The starting design is a 114-residue nanobody (VHH) modelled against a bacterial cupin type-2 domain-containing protein.

Target sequence: MQFSCQEVNHCMIHFNDSERPFKEGDCGPKYLGSDSHSEWGVLVLKPGQGSRLYGRHFHKVVAETFYILEGSVHFWIEGKEFEGRVGDIVTVEPHEKHWLENRGDGDFRAVFIKVPFDPTDRHPF

Starting nanobody: DVQLQESGGGLVQAGGSLRLSCAASGSISSFFNIGWWRQAPGKEREFVARIISGGRIILADSVKGRFTISIDSAENTLALQMNRLKPEDTAVYYCFAIDGGKYWGQGTQVTVSS

Here is the predicted structure of the unmutated complex.
């Protein structure tokens, strides 16, 4: 992604997420944007992936919302468990311990949105 | 994997200035969110300044008017110009960058004496 602004002006942004890298390999969270208050991206989990790739954690101030676009995923949130499927919206509130695992036969893909923006707010358990 | 390396830290008297630099292993203009956080002894890491998509600059209230953040495309570096430094600015300063993954530098110490 490249941008060019000579003054304090808003510049529109357009790209396909396929043009941006995952941190490692071709799965896991891919952060795609942020503003002063939030950040967002896509999460891809292949069959069997989950806790080993991302780990168990909670946030102290960040709420994280998933909007499921492809496949399914097993959610564990504060002891409650359920299967998320296409079209589901799941919000994990601050202090809720959670992890996900793709127990299906195909790829899982979701948009994730985190509010507020705090890249240090990840606390393993 | 992206590597970030800070430089320019040191000891300075209150009222003085320092310029920090952050070098990246890839093109620095490819990051949609790049900036600086700092951590004082015994405290949580806190936001200082960042440049996000579209070139918009965001500064923490505590540094507005004193700190300036910029990208030097020719040197492929992110810079933090720190003026009118105060003892409360004493911290390890970390460069961070986001594009796909989140990446942090190892930090550079800034110490402001009274």
């Amino acid at each position: 992604m490249q941008f060019s602004c000579q003054e304090v002006n808003h510049c529109m942004i357009h790209f396909n997420d396929s043009e941006r890298p995952f941190k490692e390999g071709d799965c896991g969270p891919k952060y795609l944007g942020s503003d002063s208050h939030s950040e967002w991206g896509v999460l891809v989990l292949k069959p069997g992936q989950g806790s080993r790739l991302y780990g168990r954690h909670f946030h102290k101030v960040v709420a994280e919302t998933f909007y499921i676009l492809e496949g399914s995923v097993h959610f564990w949130i504060e002891g409650k468990e359920f299967e998320g499927r296409v079209g589901d919206i799941v919000t994990v509130e601050p202090h809720e311990k959670h992890w996900l695992e793709n127990r299906g036969d195909g790829d899982f893909r979701a948009v994730f949105i985190k509010v507020p923006f705090d890249p240090t707010d990840r606390h393993p358990f | 994997d992206v590597q970030l390396q800070e430089s320019g830290g040191g000891l300075v008297q209150a009222g003085g200035s320092l310029r920090l630099s952050c070098a990246a292993s890839g093109s620095i203009s490819s990051f949609f969110n790049i900036g600086w956080w700092r951590q004082a002894p015994g405290k949580e890491r806190e936001f200082v300044a960042r440049i996000i998509s579209g070139g918009r600059i965001i500064l923490a209230d505590s540094v507005k008017g004193r700190f300036t953040i910029s990208i030097d495309s020719a040197e492929n570096t992110l810079a933090l110009q720190m003026n009118r430094l105060k003892p409360e600015d004493t911290a390890v300063y970390y460069c961070f960058a986001i594009d796909g993954g989140k990446y942090w530098g190892q930090g550079t110490q800034v110490t402001v004496s009274s």

Residues are numbered sequentially along each chain, not by an antibody scheme. All structures, and all judgements of whether a mutation strengthens or weakens binding, are computed rather than measured.

The nanobody sits with all three CDR loops against the target strand running from Tyr31 to Asp35. Its CDR3 also forms salt bridges with target Arg20 and Glu39, while framework residues Trp37 and Trp104 cover target Pro119 and Thr120 in a nearby loop. This design is the first incumbent, the best design so far, from which each candidate is made and against which it is compared.

## Candidate 1

Mutating arginine 50 to leucine in CDR2 and glycine 100 to arginine in CDR3 greatly reduces predicted binding. In the incumbent, Arg50 hydrogen-bonds to the backbone of target Asp35 and lies against target Phe117, while Gly100 pairs backbone to backbone with target Tyr31. Both mutations may disturb the hold on the strand, but the candidate has no reliable binding geometry to confirm this.

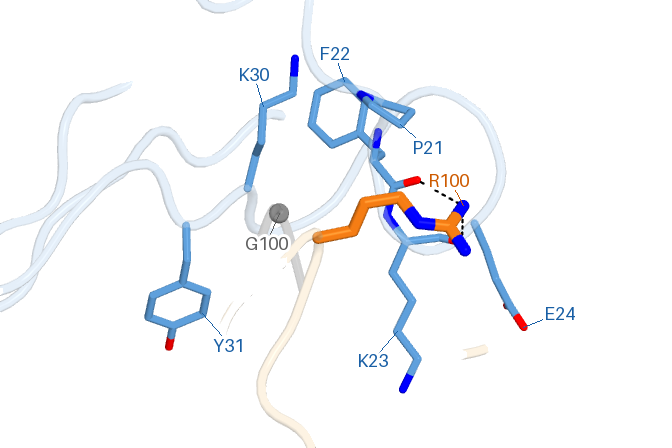
Glycine 100 to arginine near target Lys23, Lys30 and Tyr31, with the old side chain gray, the new one orange and target residues blue. Only one of the repeated predictions is pictured each time, with dashes for its possible hydrogen bonds; the text goes by what most predictions agree on, which may be fewer bonds.

## Candidate 2

Phenylalanine 32 to tyrosine in CDR1, with glycine 101 to asparagine in CDR3, has a strongly negative predicted effect. Binder Phe32 rests on target Tyr31, Leu32 and Gly33, whereas Gly101 only grazes target Pro21 and Lys23. An added hydroxyl could be hard to accommodate against the strand, although the new complex is too uncertain to assign blame.

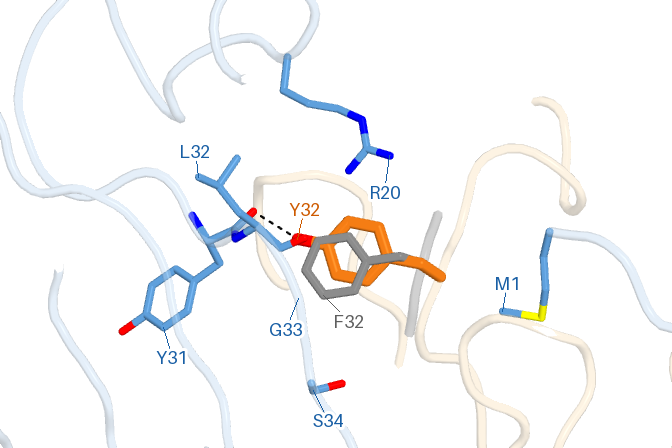
Phenylalanine 32 to tyrosine beside target Tyr31, Leu32 and Gly33.

## Candidate 3

Changing phenylalanine 31 to histidine in CDR1 and isoleucine 52 to asparagine in CDR2 is expected to reduce affinity sharply. Binder Phe31 has no consistent target contact, but Ile52 leans on target Asp35. Losing that nonpolar support is a plausible cause, though the candidate cannot be placed with confidence and an indirect role for position 31 remains possible.

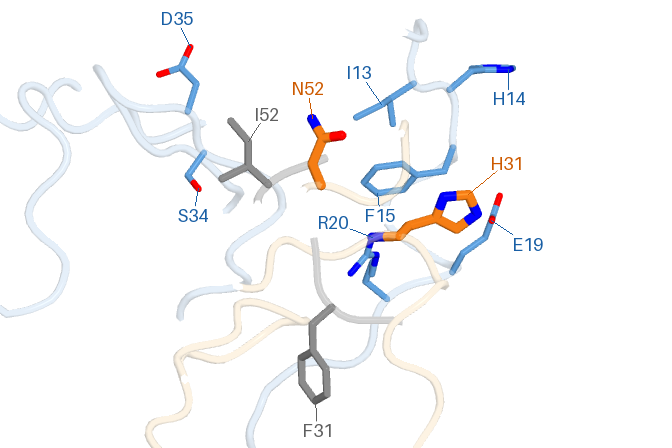
Isoleucine 52 to asparagine and phenylalanine 31 to histidine, with target Phe15, Arg20, Ser34 and Asp35.

## Candidate 4

With serine 53 to tyrosine in CDR2 and glycine 100 to tyrosine, predicted binding is much reduced. Binder Ser53 originally touches target Ile13, and neither new ring can be located reliably. Both replacements of Gly100 so far accompany large losses, suggesting that its backbone bond to target Tyr31 leaves little room for a side chain, but neither is tested alone.

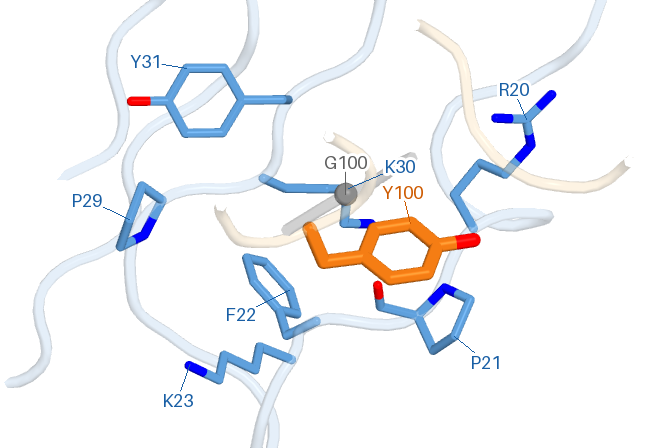
Glycine 100 to tyrosine among target Pro21, Lys23, Pro29 and Tyr31.

## Candidate 5

The predicted effect of isoleucine 52 to valine, together with phenylalanine 96 to valine in CDR3, is strongly negative. Both mutations shrink hydrophobic side chains, one against target Asp35 and the other just reaching target Phe117. These modest contacts do not explain so large a loss, and the model offers no dependable new arrangement.

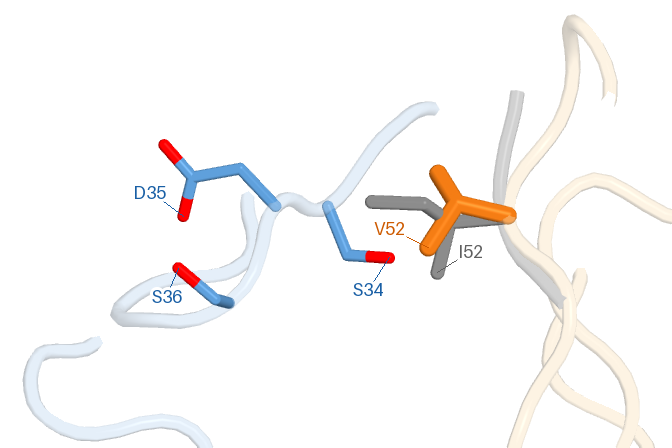
Isoleucine 52 to valine, laid onto the incumbent's pose beside target Ser34, Asp35 and Ser36.

## Candidate 6

Phenylalanine 32 to tyrosine, now paired with tyrosine 103 to phenylalanine in CDR3, is expected to reduce affinity greatly. One ring gains a hydroxyl beside the target strand, and the other, which lies against target Lys23, loses one. The resulting contacts are uncertain. Binder Tyr32 is common to two large losses, which casts suspicion on it without isolating it.

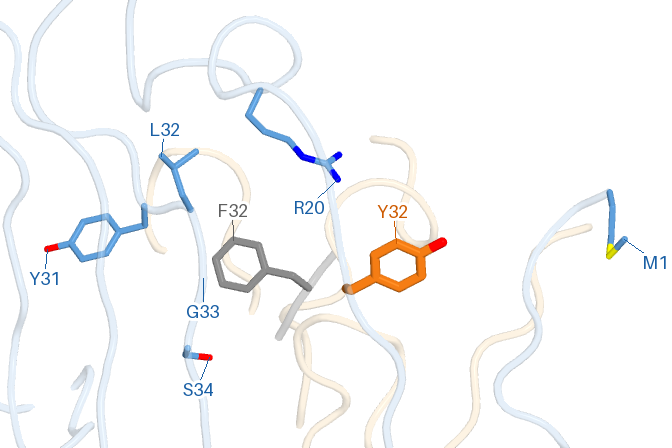
Phenylalanine 32 to tyrosine, with target Arg20 and the stretch from Tyr31 to Ser34.

## Candidate 7

Combining asparagine 33 to isoleucine in CDR1 with arginine 50 to leucine reduces predicted binding. The original side chains hydrogen-bond to target Ser34 and the backbone of target Asp35, respectively. Hydrocarbon side chains can make neither bond, which may account for the loss, although no trustworthy complex emerges. The starting design remains the incumbent.

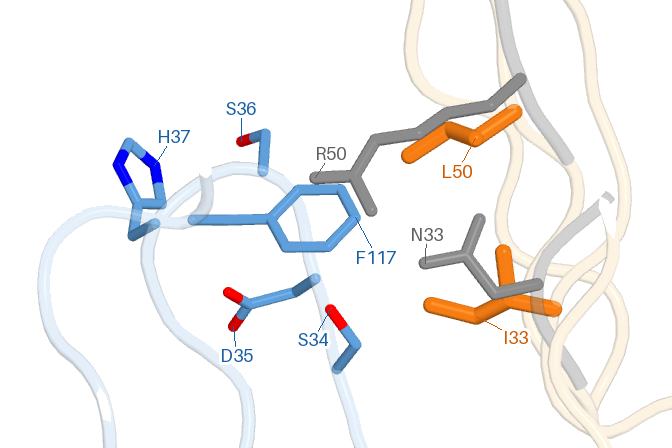
Arginine 50 to leucine and asparagine 33 to isoleucine near target Ser34, Asp35 and Phe117.

## Candidate 8

Arginine 50 to tyrosine, on its own, is expected to enhance affinity. Binder Tyr50 gives up the hydrogen bond to target Asp35 but stays against target Phe117, where contact between two aromatic rings may compensate. Elsewhere, binder Phe32 exchanges target Tyr31 for Phe15 and Arg20, and binder Trp37 loses contact with target Thr120. The Asp35 bond thus appears dispensable, and Tyr50 is carried forward.

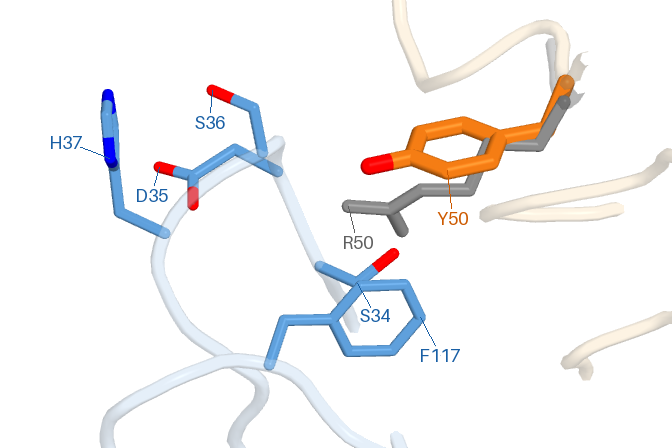
Arginine 50 to tyrosine beside target Asp35 and Phe117.

## Candidate 9

For phenylalanine 32 to leucine with tyrosine 50 to arginine, the predicted effect is negative. Binder Leu32 still touches target Phe15, Arg20 and Leu32 but no longer reaches Gly33. Binder Arg50 recovers its bond to target Asp35, and binder Ser30 gains a backbone hydrogen bond to target Arg20. Undoing the previous gain could suffice to explain the result, so the cost of leucine is unclear. The incumbent stands.

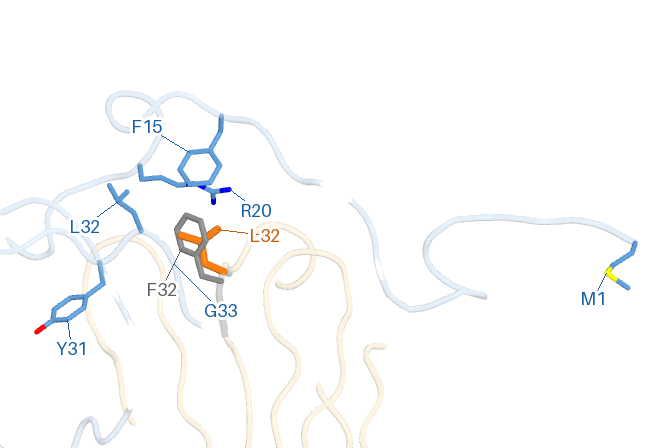
Phenylalanine 32 to leucine among target Phe15, Arg20, Leu32 and Gly33.

## Candidate 10

Mutating glycine 54 to proline in CDR2 and lysine 102 to tyrosine in CDR3 improves predicted binding. Where glycine only brushed the surface, Pro54 sits against target Cys11 and Ile13 and may stiffen its own loop. Binder Lys102 formed a salt bridge with target Glu39 but lay close to the like-charged target Lys114. Tyr102 instead contacts and hydrogen-bonds to Glu39 without that likely repulsion, keeping the contacts with target Lys23, Tyr31 and Pro119.

Binder Phe32 also shifts from target Phe15 and Arg20 to Tyr31 and Ser34. Binder Ser30 gains a backbone bond to target Arg20, and Ser53 loosens from target Ile13. Both mutations are retained, with their shares of the gain unresolved.

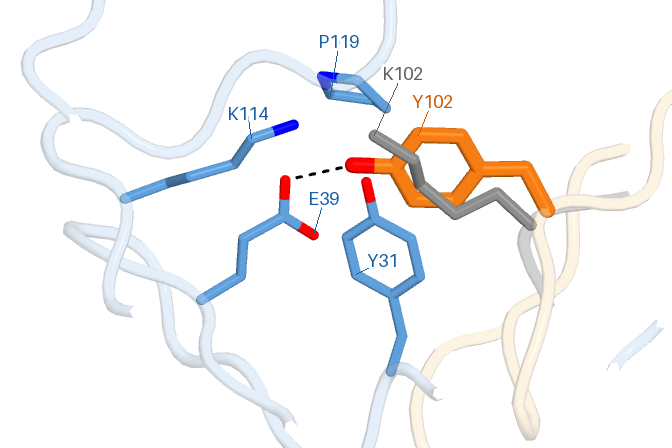
Lysine 102 to tyrosine, with target Tyr31, Glu39, Lys114 and Pro119.

## Candidate 11

Asparagine 33 to aspartate, together with tyrosine 50 to arginine, has a positive predicted effect. Binder Asp33 preserves the hydrogen bond to target Ser34. Arg50 now bonds to both target Ser34 and the Asp35 backbone while remaining against Phe117. Arginine fared worse than tyrosine earlier, so its value may depend on context, perhaps because Asp33 balances its charge and orients it. Both mutations enter the incumbent.

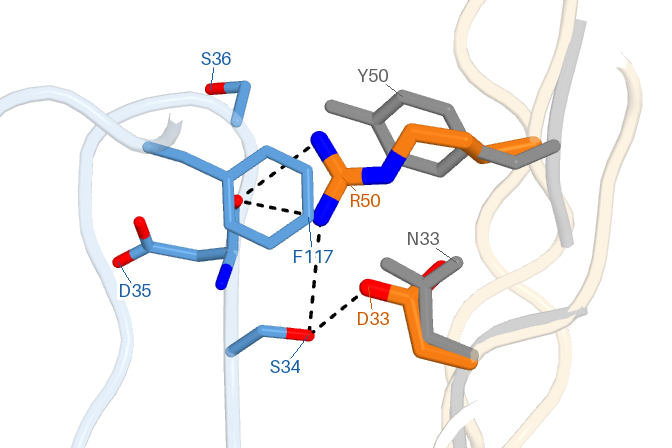
Tyrosine 50 to arginine and asparagine 33 to aspartate beside target Ser34, Asp35 and Phe117.

## Candidate 12

Serine 30 to aspartate in CDR1 and serine 53 to arginine are jointly expected to enhance affinity. Binder Asp30 replaces a backbone hydrogen bond to target Arg20 with a salt bridge, and the long Arg53 side chain lies against target Ile13, which serine scarcely reached. Charge pairing, added packing or both could explain the gain, and both mutations are kept.

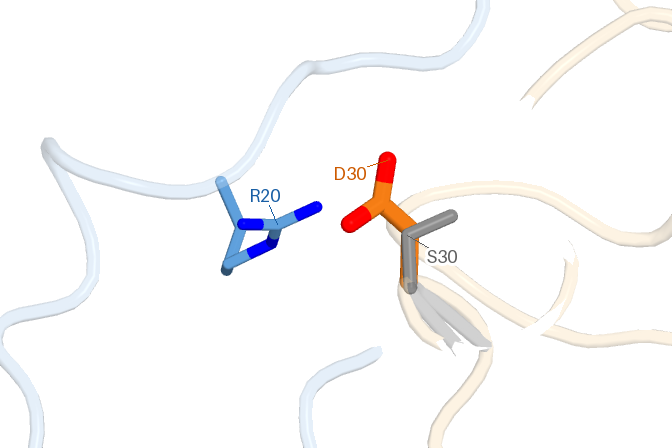
Serine 30 to aspartate next to target Arg20.

## Candidate 13

With isoleucine 98 to glutamate and aspartate 99 to serine, both in CDR3, predicted binding is greatly reduced. In the incumbent, Ile98 contacts the rings of target Tyr31 and Phe117, while Asp99 forms a salt bridge with target Arg20 and touches Pro21. The candidate's placement is unreliable, but putting a charge in an aromatic patch and removing an ion pair are both likely to be costly.

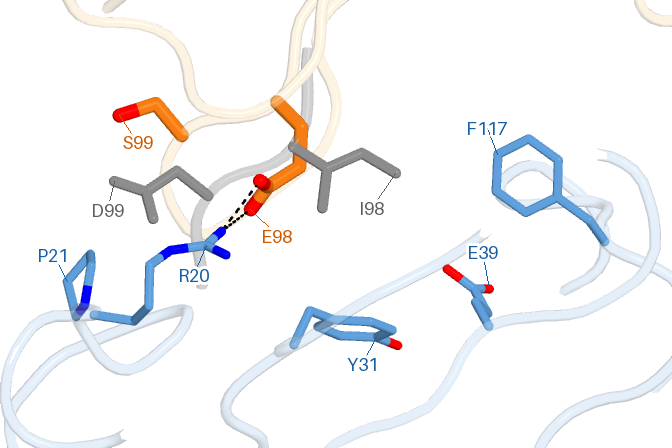
Isoleucine 98 to glutamate and aspartate 99 to serine near target Arg20, Tyr31 and Phe117.

## Candidate 14

The single mutation aspartate 99 to glutamate is expected to reduce affinity. Binder Glu99 keeps both contacts, with target Arg20 and Pro21. However, binder Asp30 loses its salt bridge to Arg20, binder Arg53 ends up near that same positive charge, and Phe32 parts from target Ser34. One extra methylene appears to upset the arrangement around the target arginine, and Asp99 stays.

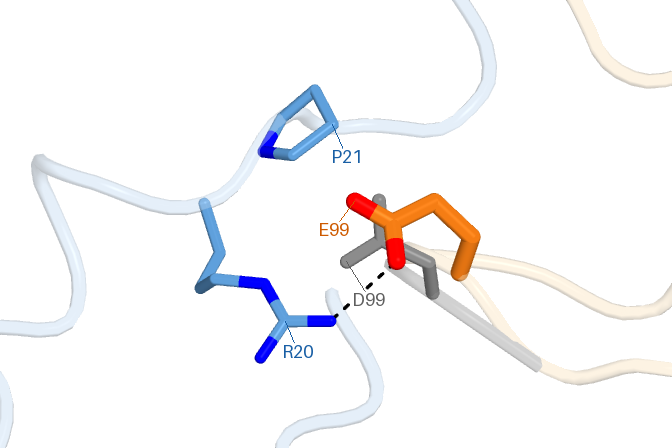
Aspartate 99 to glutamate beside target Arg20 and Pro21.

## Candidate 15

Changing phenylalanine 96 to tryptophan and tyrosine 102 to phenylalanine has a large negative predicted effect. Binder Trp96 contacts target Phe117 in place of Pro119. Phe102 retains target Tyr31 and Pro119 but loses Glu39 and the backbone bond to Lys23. Binder Asp30, Phe32 and Ile98 also separate from target Arg20, Ser34 and Phe117, respectively. The missing hydroxyl and crowding by the larger ring may both contribute, and neither mutation is kept.

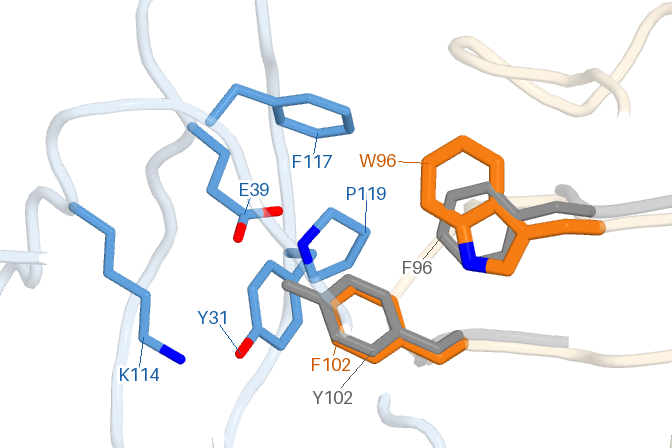
Tyrosine 102 to phenylalanine and phenylalanine 96 to tryptophan, with target Glu39, Phe117 and Pro119.

## Candidate 16

Arginine 50 to serine with isoleucine 52 to proline sharply reduces predicted binding. Both incumbent residues engage target Ser34 and Asp35, and Arg50 also meets target Phe117. No convincing complex is obtained, but serine is probably too short for these contacts, and proline may distort the CDR2 backbone.

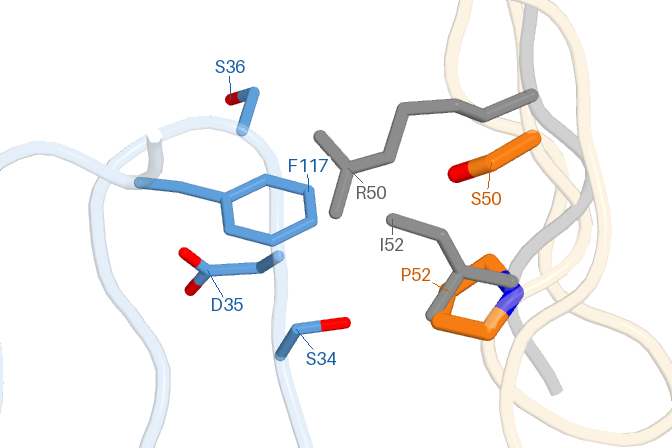
Arginine 50 to serine and isoleucine 52 to proline near target Ser34, Asp35 and Phe117.

## The final design and what the target favors

The best design overall is candidate 12, with a confidently modelled interface and predicted binding greatly improved over the start.

Final nanobody: DVQLQESGGGLVQAGGSLRLSCAASGSISDFFDIGWWRQAPGKEREFVARIIRPGRIILADSVKGRFTISIDSAENTLALQMNRLKPEDTAVYYCFAIDGGYYWGQGTQVTVSS

It carries serine 30 to aspartate, asparagine 33 to aspartate, serine 53 to arginine, glycine 54 to proline and lysine 102 to tyrosine. Position 50 has returned to arginine.

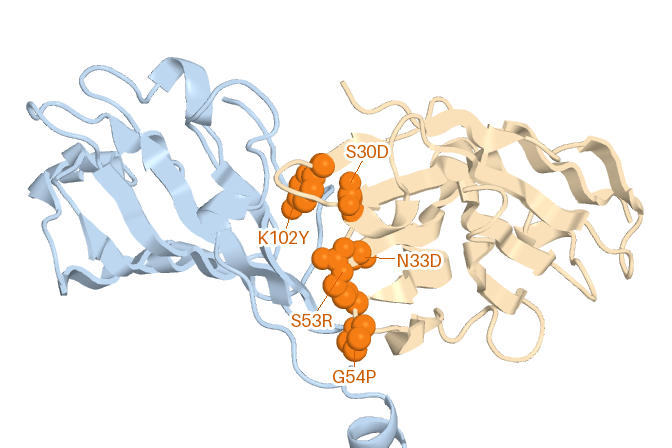
The final complex, with the target pale blue, the nanobody pale orange and side chains that differ from the start as orange spheres.

The predictions favor a binder that follows the target strand from Tyr31 to Asp35 closely, using phenylalanine at binder position 32, a hydrogen-bonding side chain at 33, isoleucine at 52 and glycine at 100. Position 50 should reach target Phe117: tyrosine is preferred in the starting background, while arginine does well alongside Asp33. Hydrophobic binder residues Trp37, Phe96, Ile98 and Trp104 cover the target loop from Phe117 to Thr120.

Around this core, the predictions favor short acidic side chains at binder positions 30 and 99 for target Arg20, Arg53 and Pro54 against target Ile13, and a neutral hydrogen-bond donor, Tyr102, where target Glu39 lies near Lys114.

They disfavor lengthening binder Asp99. On the weaker evidence of paired mutations, they also argue against bulk at 100, tyrosine at 32, leucine or serine at 50, a charge at 98, replacing Ile52 or Phe96, and removing the hydroxyl at 102.